Client: The feature that catches my eye on this target is an arginine on a surface strand, in a patch already crowded with arginines. The starting nanobody sets a glutamate against it. The target is a type II toxin-antitoxin system death-on-curing family toxin from Oerskovia, perhaps one domain of it. Its sequence: MTRYVTLTEAMAVVDRNSWHVRDLGLLDSVCQRPRARMYDVELYEGLDLKAATIMDSANRLHPLHDGNKRLSLILVHVFYALNGRRLVGDQIEMADFVIEVADTHLPLEKMSEWLDAHTRERRG

And the nanobody everything starts from: QVQLQESGGGLVQPGGSLRLSCAASGSSVSDFDVGWYRQPPGKQREWVATILFFGTTQYADSVKGRFAISRDNAKNTVYLQMNDLKPEDTAVYYCNAANMTEESWGQGTQVTVSS

Predicted starting complex, target first:
């Protein structure tokens, strides 16, 4: 069963980074989007597509005054960790990806492909 | 790069308790998701418990209710309190610290539960 990032967990990330919330309702919307349903059907199937919605929403809705790109990456990491996976890559790769998402609004499918290539199972 | 040292393993009777420690150096333990894994004799290594960098804890079903993972940031150490130990808990226990760019393992500490 998929575990989702809660607003409380997102606020813990915000507080750790000394960021300032611009709109709490938008931050909640970022957290809620991955579980969205239409007529009892999940809109976003699979962990990678769900993670892509978090990244997309944080960079489109700007719930913080500053730090939304970094927030998006950390929340995706948290989402994967809650589900027994780990987002992996070097800092340059991560920065380049999130900048591309924010600047070009990559389709969710393209984000999902990148995320799949940069995650692995926690099982040791 | 973070370096990890486990301690606290030993021989204990069924029903007993042990507390494992994972002392970190080189970086703050709070910048990582820190987990305990174990390798039983003749078996593959398996996940036991994790404390995420923001404090949420998760447990494998086999240890839920018996084990408790915790973190002391002042001592830069993560603990695994193991209660009601069973022979099936016999294993080498490894500490793992990971974030998006870095992963480290400790060398392991032996836990033996035997009557």
């Amino acid at each position: 069963m998929t575990r989702y990032v809660t607003l409380t967990e997102a606020m813990a990330v915000v507080d750790r980074n000394s960021w300032h919330v611009r709109d709490l309702g938008l931050l909640d919307s970022v957290c809620q989007r991955p579980r969205a349903r239409m007529y009892d059907v999940e809109l976003y199937e699979g962990l990678d597509l769900k993670a892509a919605t978090i990244m997309d929403s944080a960079n489109r809705l700007h719930p913080l005054h500053d730090g939304n790109k970094r927030l998006s990456l950390i929340l995706v990491h948290v989402f994967y960790a809650l589900n027994g996976r780990r987002l992996v890559g070097d800092q340059i790769e991560m920065a380049d990806f999130v900048i591309e998402v924010a600047d070009t609004h990559l389709p969710l499918e393209k984000m999902s492909e990148w995320l799949d290539a940069h995650t692995r199972e926690r099982r040791g | 790069q973070v370096q990890l040292q486990e301690s606290g393993g030993g021989l204990v009777q069924p029903g007993g308790s042990l507390r494992l420690s994972c002392a970190a150096s080189g970086s703050s333990v709070s910048d990582f998701d820190v987990g305990w894994y174990r390798q039983p004799p003749g078996k593959q290594r398996e996940w036991v418990a994790t404390i995420l960098f923001f404090g949420t804890t998760q447990y494998a079903d086999s240890v839920k209710g018996r084990f408790a993972i915790s973190r002391d940031n002042a001592k830069n150490t993560v603990y695994l309190q193991m209660n009601d130990l069973k022979p099936e808990d016999t294993a080498v226990y490894y500490c793992n610290a990971a974030n998006m760019t870095e992963e480290s393992w400790g060398q392991g500490t032996q836990v033996t539960v035997s009557s």

Consultant: That arginine is the target's Arg86, and the acid facing it is the binder's Glu103, in CDR3. Numbering simply runs along each chain. Around Arg86, the site combines charge with grease: Arg16, Arg122 and Arg123 on one hand, and Val13, Ile74, Val78 and Leu82 on the other, with His77 among them. The binder's Phe53 and Phe54, in CDR2, cover the greasy part. CDR1 brings Asp33 to His77 and Asp31 to Arg16. Every structure here is computed, and each effect I describe rests on how a structure prediction model scores the interface, not on a measurement. Whether any of these designs really binds is unknown.

Client: Then start with Glu103 itself. Take Thr56Ser in CDR2 together with Glu103Ala. Thr56 only grazes the target's Glu9 and Leu82, while Glu103 holds the salt bridge with Arg86. What happens?

Consultant: The pair is predicted to destabilize the complex strongly, so the parent sequence stays as it is. The model no longer settles on a placement for the binder, which leaves no new contacts to read. Alanine has no charge to offer Arg86, a likely reason, although the two edits are not separated.

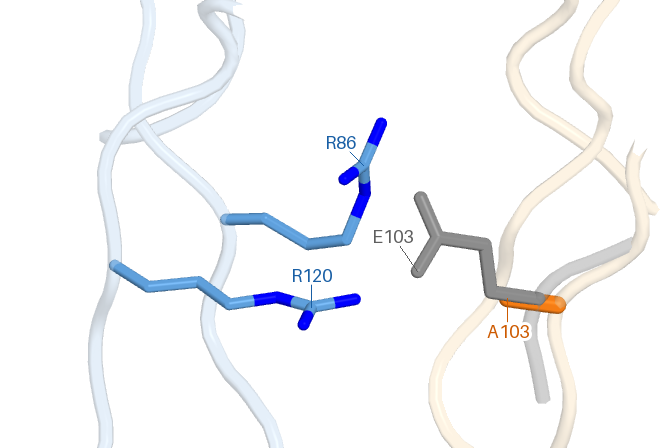
Glu103Ala laid onto the earlier design's pose, with the old side chain in gray, the new one in orange and the target's Arg86 and Arg120 in blue. Only one of the repeated predictions is pictured each time, with dashes for its possible hydrogen bonds; a bond that most other predictions lack is treated as absent in the text.

Client: Next, Thr50Pro with Asn99Phe. Thr50 lightly touches the target's Arg122, and Asn99, in CDR3, lightly touches Arg86. Does an aromatic ring help there?

Consultant: Not by this prediction: the variant is expected to destabilize the complex plainly, and neither edit is kept. Phe99 does pack against Ile74 and His77, and Pro50 keeps its light touch on Arg122. Elsewhere Glu103 now packs on Arg86, while framework Tyr37 loses Gly124. The contacts don't really explain the loss; a new ring on a greasy patch is evidently not enough to guarantee a gain.

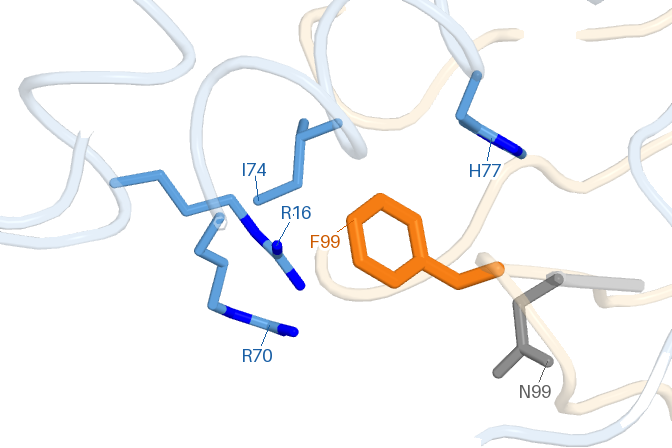
Asn99Phe in CDR3, shown with the target's Arg16, Arg70, Ile74 and His77.

Client: What about Asp33Trp, alone? Asp33 makes a hydrogen bond to the target's His77.

Consultant: This single edit is predicted to destabilize the complex strongly, and here nothing else shares the blame. The parent sequence keeps Asp33. No dependable pose emerges for the variant. Tryptophan is large and uncharged, so it probably cannot stand in for a compact acid beside His77.

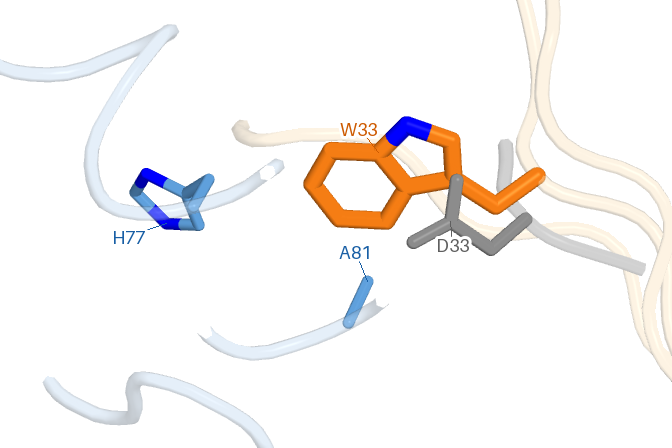
Asp33Trp in CDR1, shown with the target's His77 and Ala81.

Client: Back to CDR3, then: Asn99Asp with Met100Asn. Asn99 has that light touch on Arg86. Met100 packs on the target's Leu73 and His77, and its backbone pairs with the backbone of Gly89.

Consultant: Together they are predicted to destabilize the complex, plainly though not drastically, and the parent sequence is unchanged. Asn100 retains the backbone pairing with Gly89 but no longer packs on Leu73 or His77. Asp99 makes slight contact with His77, Arg86 and Leu87. The missing packing at position 100 is a plausible cause, since asparagine is more polar than methionine, but the edits come as a pair.

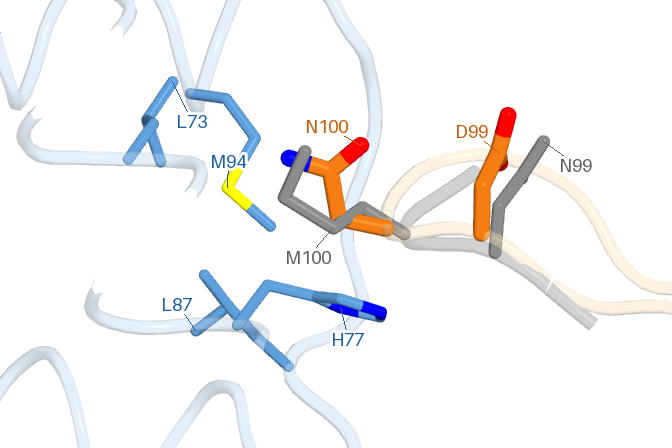
Met100Asn and Asn99Asp, shown with the target's Leu73, His77, Leu87 and Met94.

Client: Now the two phenylalanines: Phe53Val and Phe54Trp. Phe53 packs on Val13, Arg16, Ile74, His77 and Val78 of the target, and Phe54 on Glu9 and Val78.

Consultant: A plain destabilization of the complex is predicted, so both phenylalanines remain. Val53 reaches only Arg16, and Trp54 only Val78. Trp47 and Gln58 shift their contacts to Arg123, and Tyr37 lets go of Gly124. Valine is probably too small to cover what Phe53 covers; whether Trp54 also hurts cannot be told from this pair.

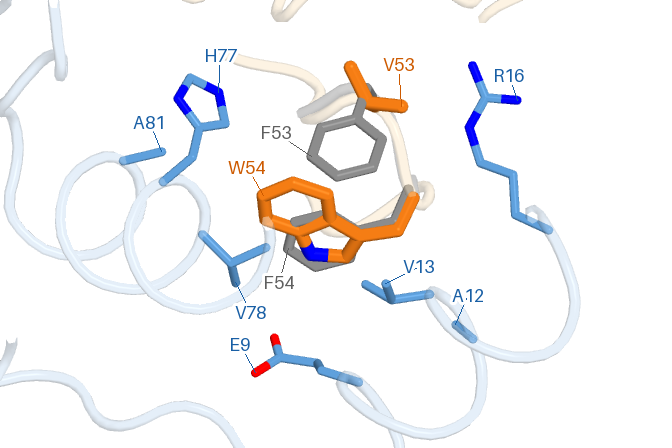
Phe54Trp and Phe53Val in CDR2, shown with the target's Glu9, Ala12, Val13, Arg16, His77, Val78 and Ala81.

Client: At the edge of CDR2, consider Gln58Phe on its own. The side chain of Gln58 hydrogen-bonds to the backbone of Leu82 and to Arg122.

Consultant: This edit is predicted to stabilize the complex, by a plain margin, and Phe58 enters the parent sequence. The ring packs on the target's Arg3 and Leu82, and Phe54 now also meets Ala12 and Val13. There are costs: Lys64 comes near Arg3, like charge facing like, and Trp47, Leu52 and Ala98 each lose a contact. The added nonpolar packing may outweigh the lost hydrogen bonds in this setting.

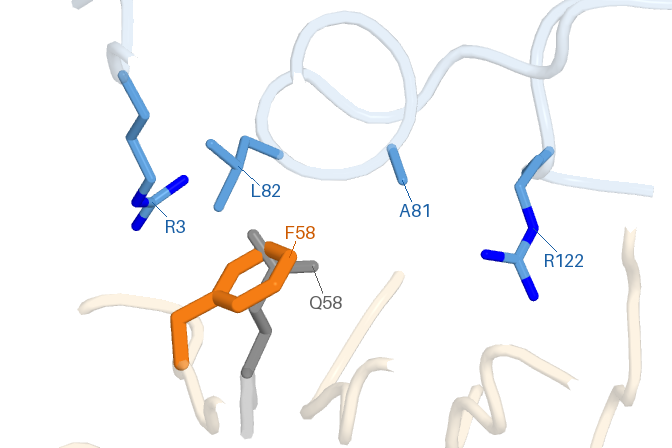
Gln58Phe in CDR2, shown with the target's Arg3, Ala81, Leu82 and Arg122.

Client: With Phe58 in place, try Met100Thr. Met100 still packs on Leu73 and His77.

Consultant: The complex is predicted to be neither stabilized nor destabilized to any real degree, and Met100 stays in the parent sequence for now. Thr100 packs on His77 and Leu87 and has the backbone pairing with Gly89. Threonine is smaller, yet it still packs here where asparagine does not, which may be why it is tolerated.

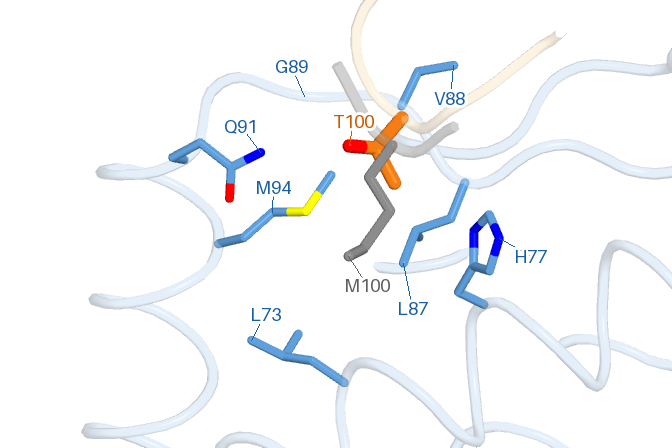
Met100Thr in CDR3, shown with the target's Leu73, His77, Leu87, Val88, Gly89, Gln91 and Met94.

Client: Asp33 again, more gently: Asp33Asn, with Asn96Asp. Asp33 bonds to His77, and Asn96 now hydrogen-bonds to the target's Arg122.

Consultant: Gentle or not, the pair is predicted to destabilize the complex strongly; neither edit is adopted. On paper the contacts look fine: Asn33 still bonds to His77, and Asp96 forms a salt bridge with Arg122. They don't account for the drop. One possibility is that the negative charge at position 33 matters beyond the hydrogen bond itself.

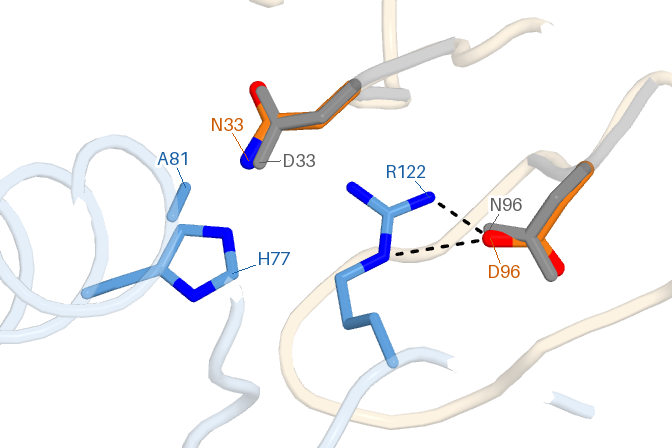
Asp33Asn and Asn96Asp, shown with the target's His77, Ala81 and Arg122.

Client: And the other acids, Asp31Leu with Glu102Thr? Asp31 has its salt bridge with Arg16, and the backbone of Glu102 hydrogen-bonds to Arg86.

Consultant: Again the forecast is a strongly destabilized complex, and the parent sequence does not change. Leu31 finds no steady partner, and Thr102 just grazes Arg86. Phe53, Phe54 and Met100 each lose a contact as well. Two negative charges vanish in front of an arginine-rich surface, which probably hurts, but the shares can't be divided.

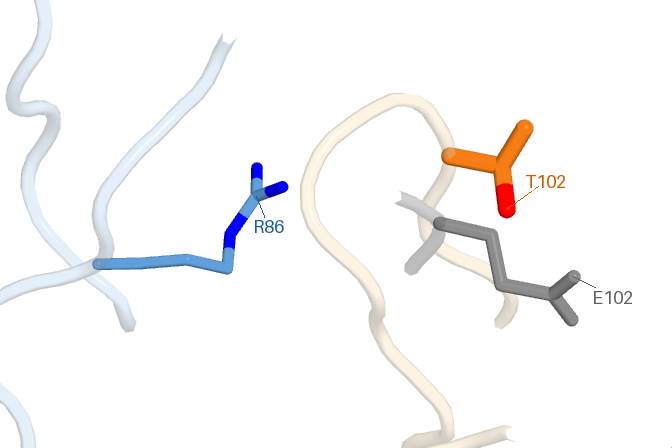
Glu102Thr in CDR3, shown with the target's Arg86.

Client: Consider adding an acid instead: Thr101Glu, along with Thr56Leu. Thr101 packs on the target's Gln91 and Thr56 on Glu9.

Consultant: Together they are predicted to stabilize the complex plainly, and both join the parent sequence. Leu56 and Glu101 pack on the same residues as before, while the salt bridge between Glu103 and Arg86 is present in the new model. An extra negative charge near this basic surface is a reasonable explanation, though Leu56 may contribute too.

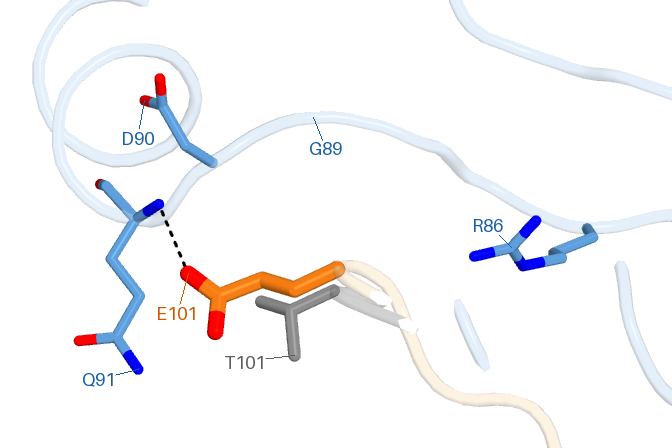
Thr101Glu in CDR3, shown with the target's Arg86, Gly89, Asp90 and Gln91.

Client: Now Phe58Gln, which restores the original residue, combined with Met100Thr. Phe58 packs on Arg3, Ala81 and Leu82; Met100 on Leu73, His77 and Leu87.

Consultant: This combination is also predicted to stabilize the complex plainly, so the parent sequence now carries Gln58 and Thr100. Gln58 bonds to the backbone of Leu82 and to Arg123, and still packs on Leu82. Thr100 packs on His77 and Leu87 and keeps the Gly89 pairing, while Tyr37 loses Arg123. Perhaps the regained hydrogen bonds suit the altered surroundings better than the ring, but Phe58Gln is never seen alone.

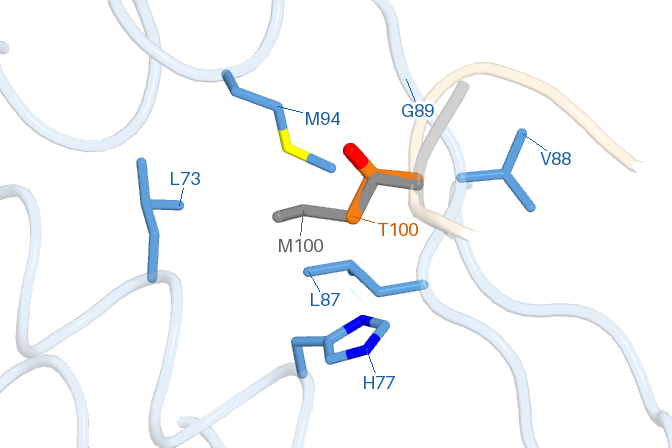
Met100Thr in CDR3, shown with the target's Leu73, His77, Leu87, Val88, Gly89 and Met94.

Client: On that sequence, how do Asp33Val and Phe54Leu fare? Asp33 bonds to His77, and its backbone to Arg122; Phe54 packs on Glu9, Ala12, Val13 and Val78.

Consultant: Strong destabilization of the complex is predicted, and both edits are dropped. The model finds no trustworthy pose. Valine cannot supply the charge or the hydrogen bond of Asp33, which is likely part of the problem; the share of Leu54 stays open.

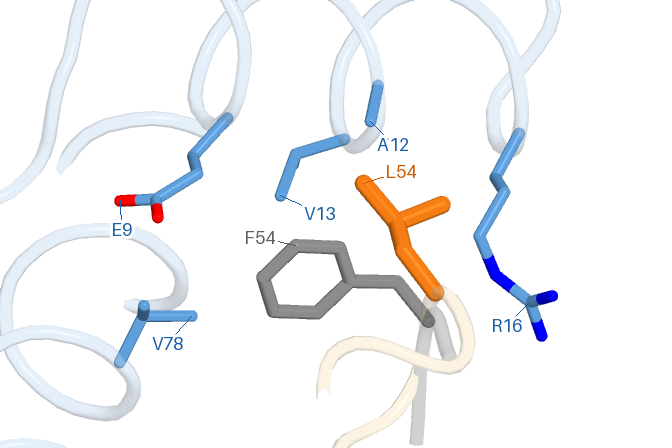
Phe54Leu laid onto the earlier design's pose, shown with the target's Glu9, Ala12, Val13, Arg16 and Val78.

Client: Then a charge at 54: Phe54Glu, with Glu101Arg. Phe54 has the packing just described, and the side chain of Glu101 bonds to the backbone of Gln91 and packs on that residue.

Consultant: The complex is predicted to be strongly destabilized, with the binding pose lost, so the parent sequence holds. Glu54 would put a charge among nonpolar residues and beside the target's own Glu9, while Arg101 would add positive charge to a basic region. Either could be responsible.

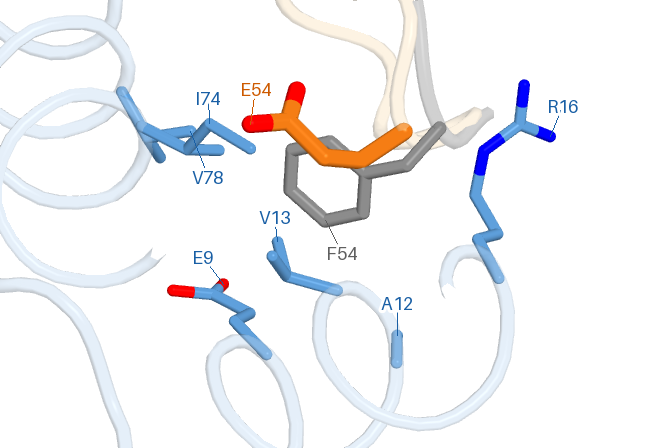
Phe54Glu laid onto the earlier design's pose, shown with the target's Glu9, Ala12, Val13, Arg16, Ile74 and Val78.

Client: What of Asp33Ser with Asn96Pro? Asp33 has its bonds to His77 and Arg122, and Asn96 its own to Arg122.

Consultant: Here too the prediction is a strongly destabilized complex without a reliable pose, and neither edit is retained. Serine is polar but uncharged, and proline lacks the amide side chain of asparagine, so both positions probably lose something useful.

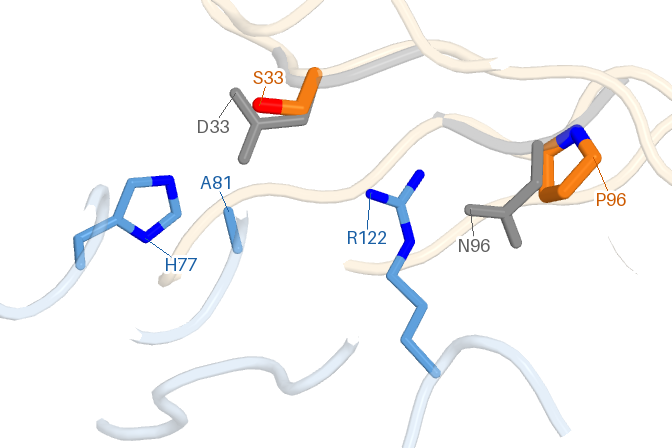
Asp33Ser and Asn96Pro laid onto the earlier design's pose, shown with the target's His77, Ala81 and Arg122.

Client: Phe53Leu with Ala98Met, then. Phe53 packs on Ile74, His77 and Val78, with a backbone hydrogen bond to Arg16; Ala98 packs on Arg86.

Consultant: That variant, too, is predicted to destabilize the complex strongly, leaving the parent sequence untouched. No firm pose remains. Leucine is greasy but smaller than phenylalanine and not aromatic, which may leave the patch poorly covered; the bulkier Met98 could equally be at fault.

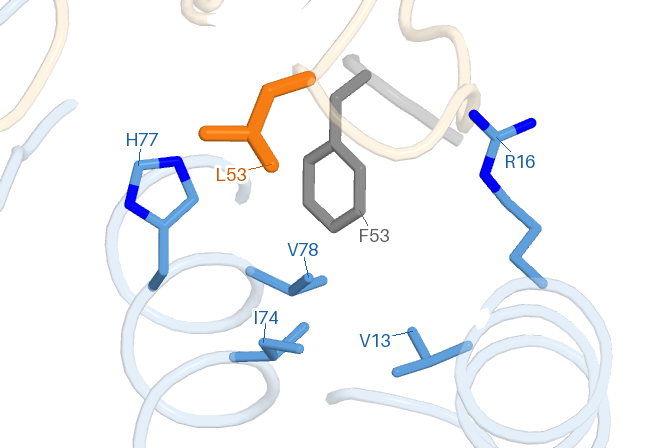
Phe53Leu in CDR2, shown with the target's Val13, Arg16, Ile74, His77 and Val78.

Client: And Ser30Pro alone, where Ser30 merely grazes Arg16?

Consultant: Essentially no effect on the complex's stability is predicted, and Ser30 stays. Pro30 shows a backbone hydrogen bond to Arg16, but that seems to add little at what is probably an undemanding edge.

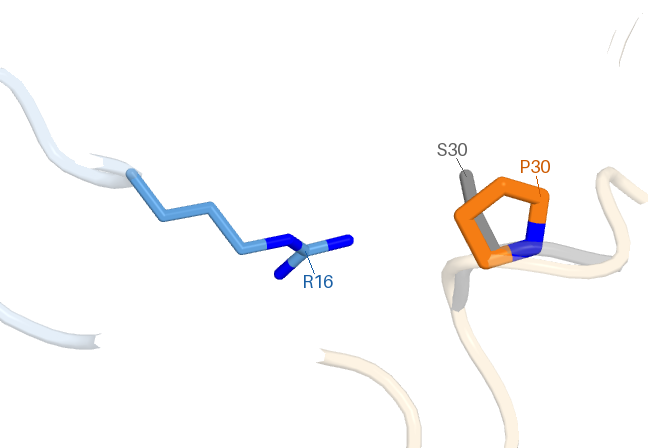
Ser30Pro in CDR1, shown with the target's Arg16.

Client: Last, Gln58Asp with Glu102Arg. Gln58 bonds to the Leu82 backbone and to Arg123 and packs on Leu82, while the backbone of Glu102 bonds to Arg86.

Consultant: The pair is predicted to destabilize the complex plainly, and it is not carried forward. Asp58 gains salt bridges with Arg3 and Arg123 but gives up Leu82, and Arg102 keeps the backbone bond to Arg86. Placing an arginine among the target's arginines probably costs more than the new salt bridges return.

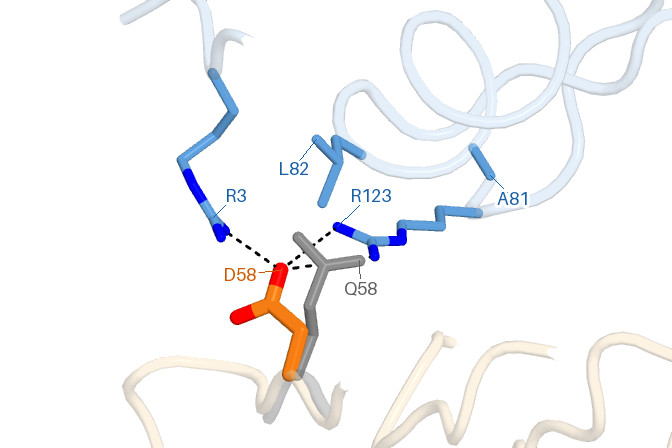
Gln58Asp in CDR2, shown with the target's Arg3, Ala81, Leu82 and Arg123.

Client: So which sequence comes out on top?

Consultant: The parent sequence as it now stands, which differs from the start by Thr56Leu, Met100Thr and Thr101Glu. It is predicted to stabilize the complex strongly relative to the start, with a confident modelled interface. The final sequence: QVQLQESGGGLVQPGGSLRLSCAASGSSVSDFDVGWYRQPPGKQREWVATILFFGLTQYADSVKGRFAISRDNAKNTVYLQMNDLKPEDTAVYYCNAANTEEESWGQGTQVTVSS

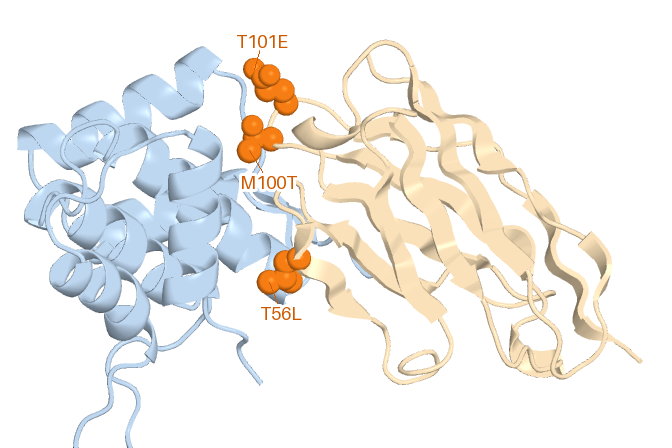
The whole final complex, with the target in pale blue, the binder in pale orange and the side chains that differ from the start as orange spheres.

Client: What does this target want from a binder, then?

Consultant: The predictions favor an acid at position 33 above all. Tryptophan alone fails there, and asparagine, valine and serine fail in pairs, so hydrogen bonding without the charge appears insufficient. They also favor phenylalanine at 53 and 54, over the nonpolar patch of Val13, Ile74 and Val78. Every replacement tried there loses, though always alongside another edit.

In CDR3, they favor negative charge facing the arginines: Glu103 against Arg86, and glutamate at 101 rather than arginine. The evidence again comes from pairs. At 100, a small residue that still packs on His77 and Leu87 serves well, and threonine does so where asparagine does not. Asn96, bonded to Arg122, is best left alone until its edits are tested singly.

Position 58 depends on its surroundings: phenylalanine helps early, glutamine sits in the best sequence, and aspartate appears in a losing pair. Leucine at 56 comes with a gain, shared with Glu101. Position 30 is forgiving. What to avoid is extra positive charge near the arginines, loss of the acids that face them, and trust in a new contact merely because it appears in the model.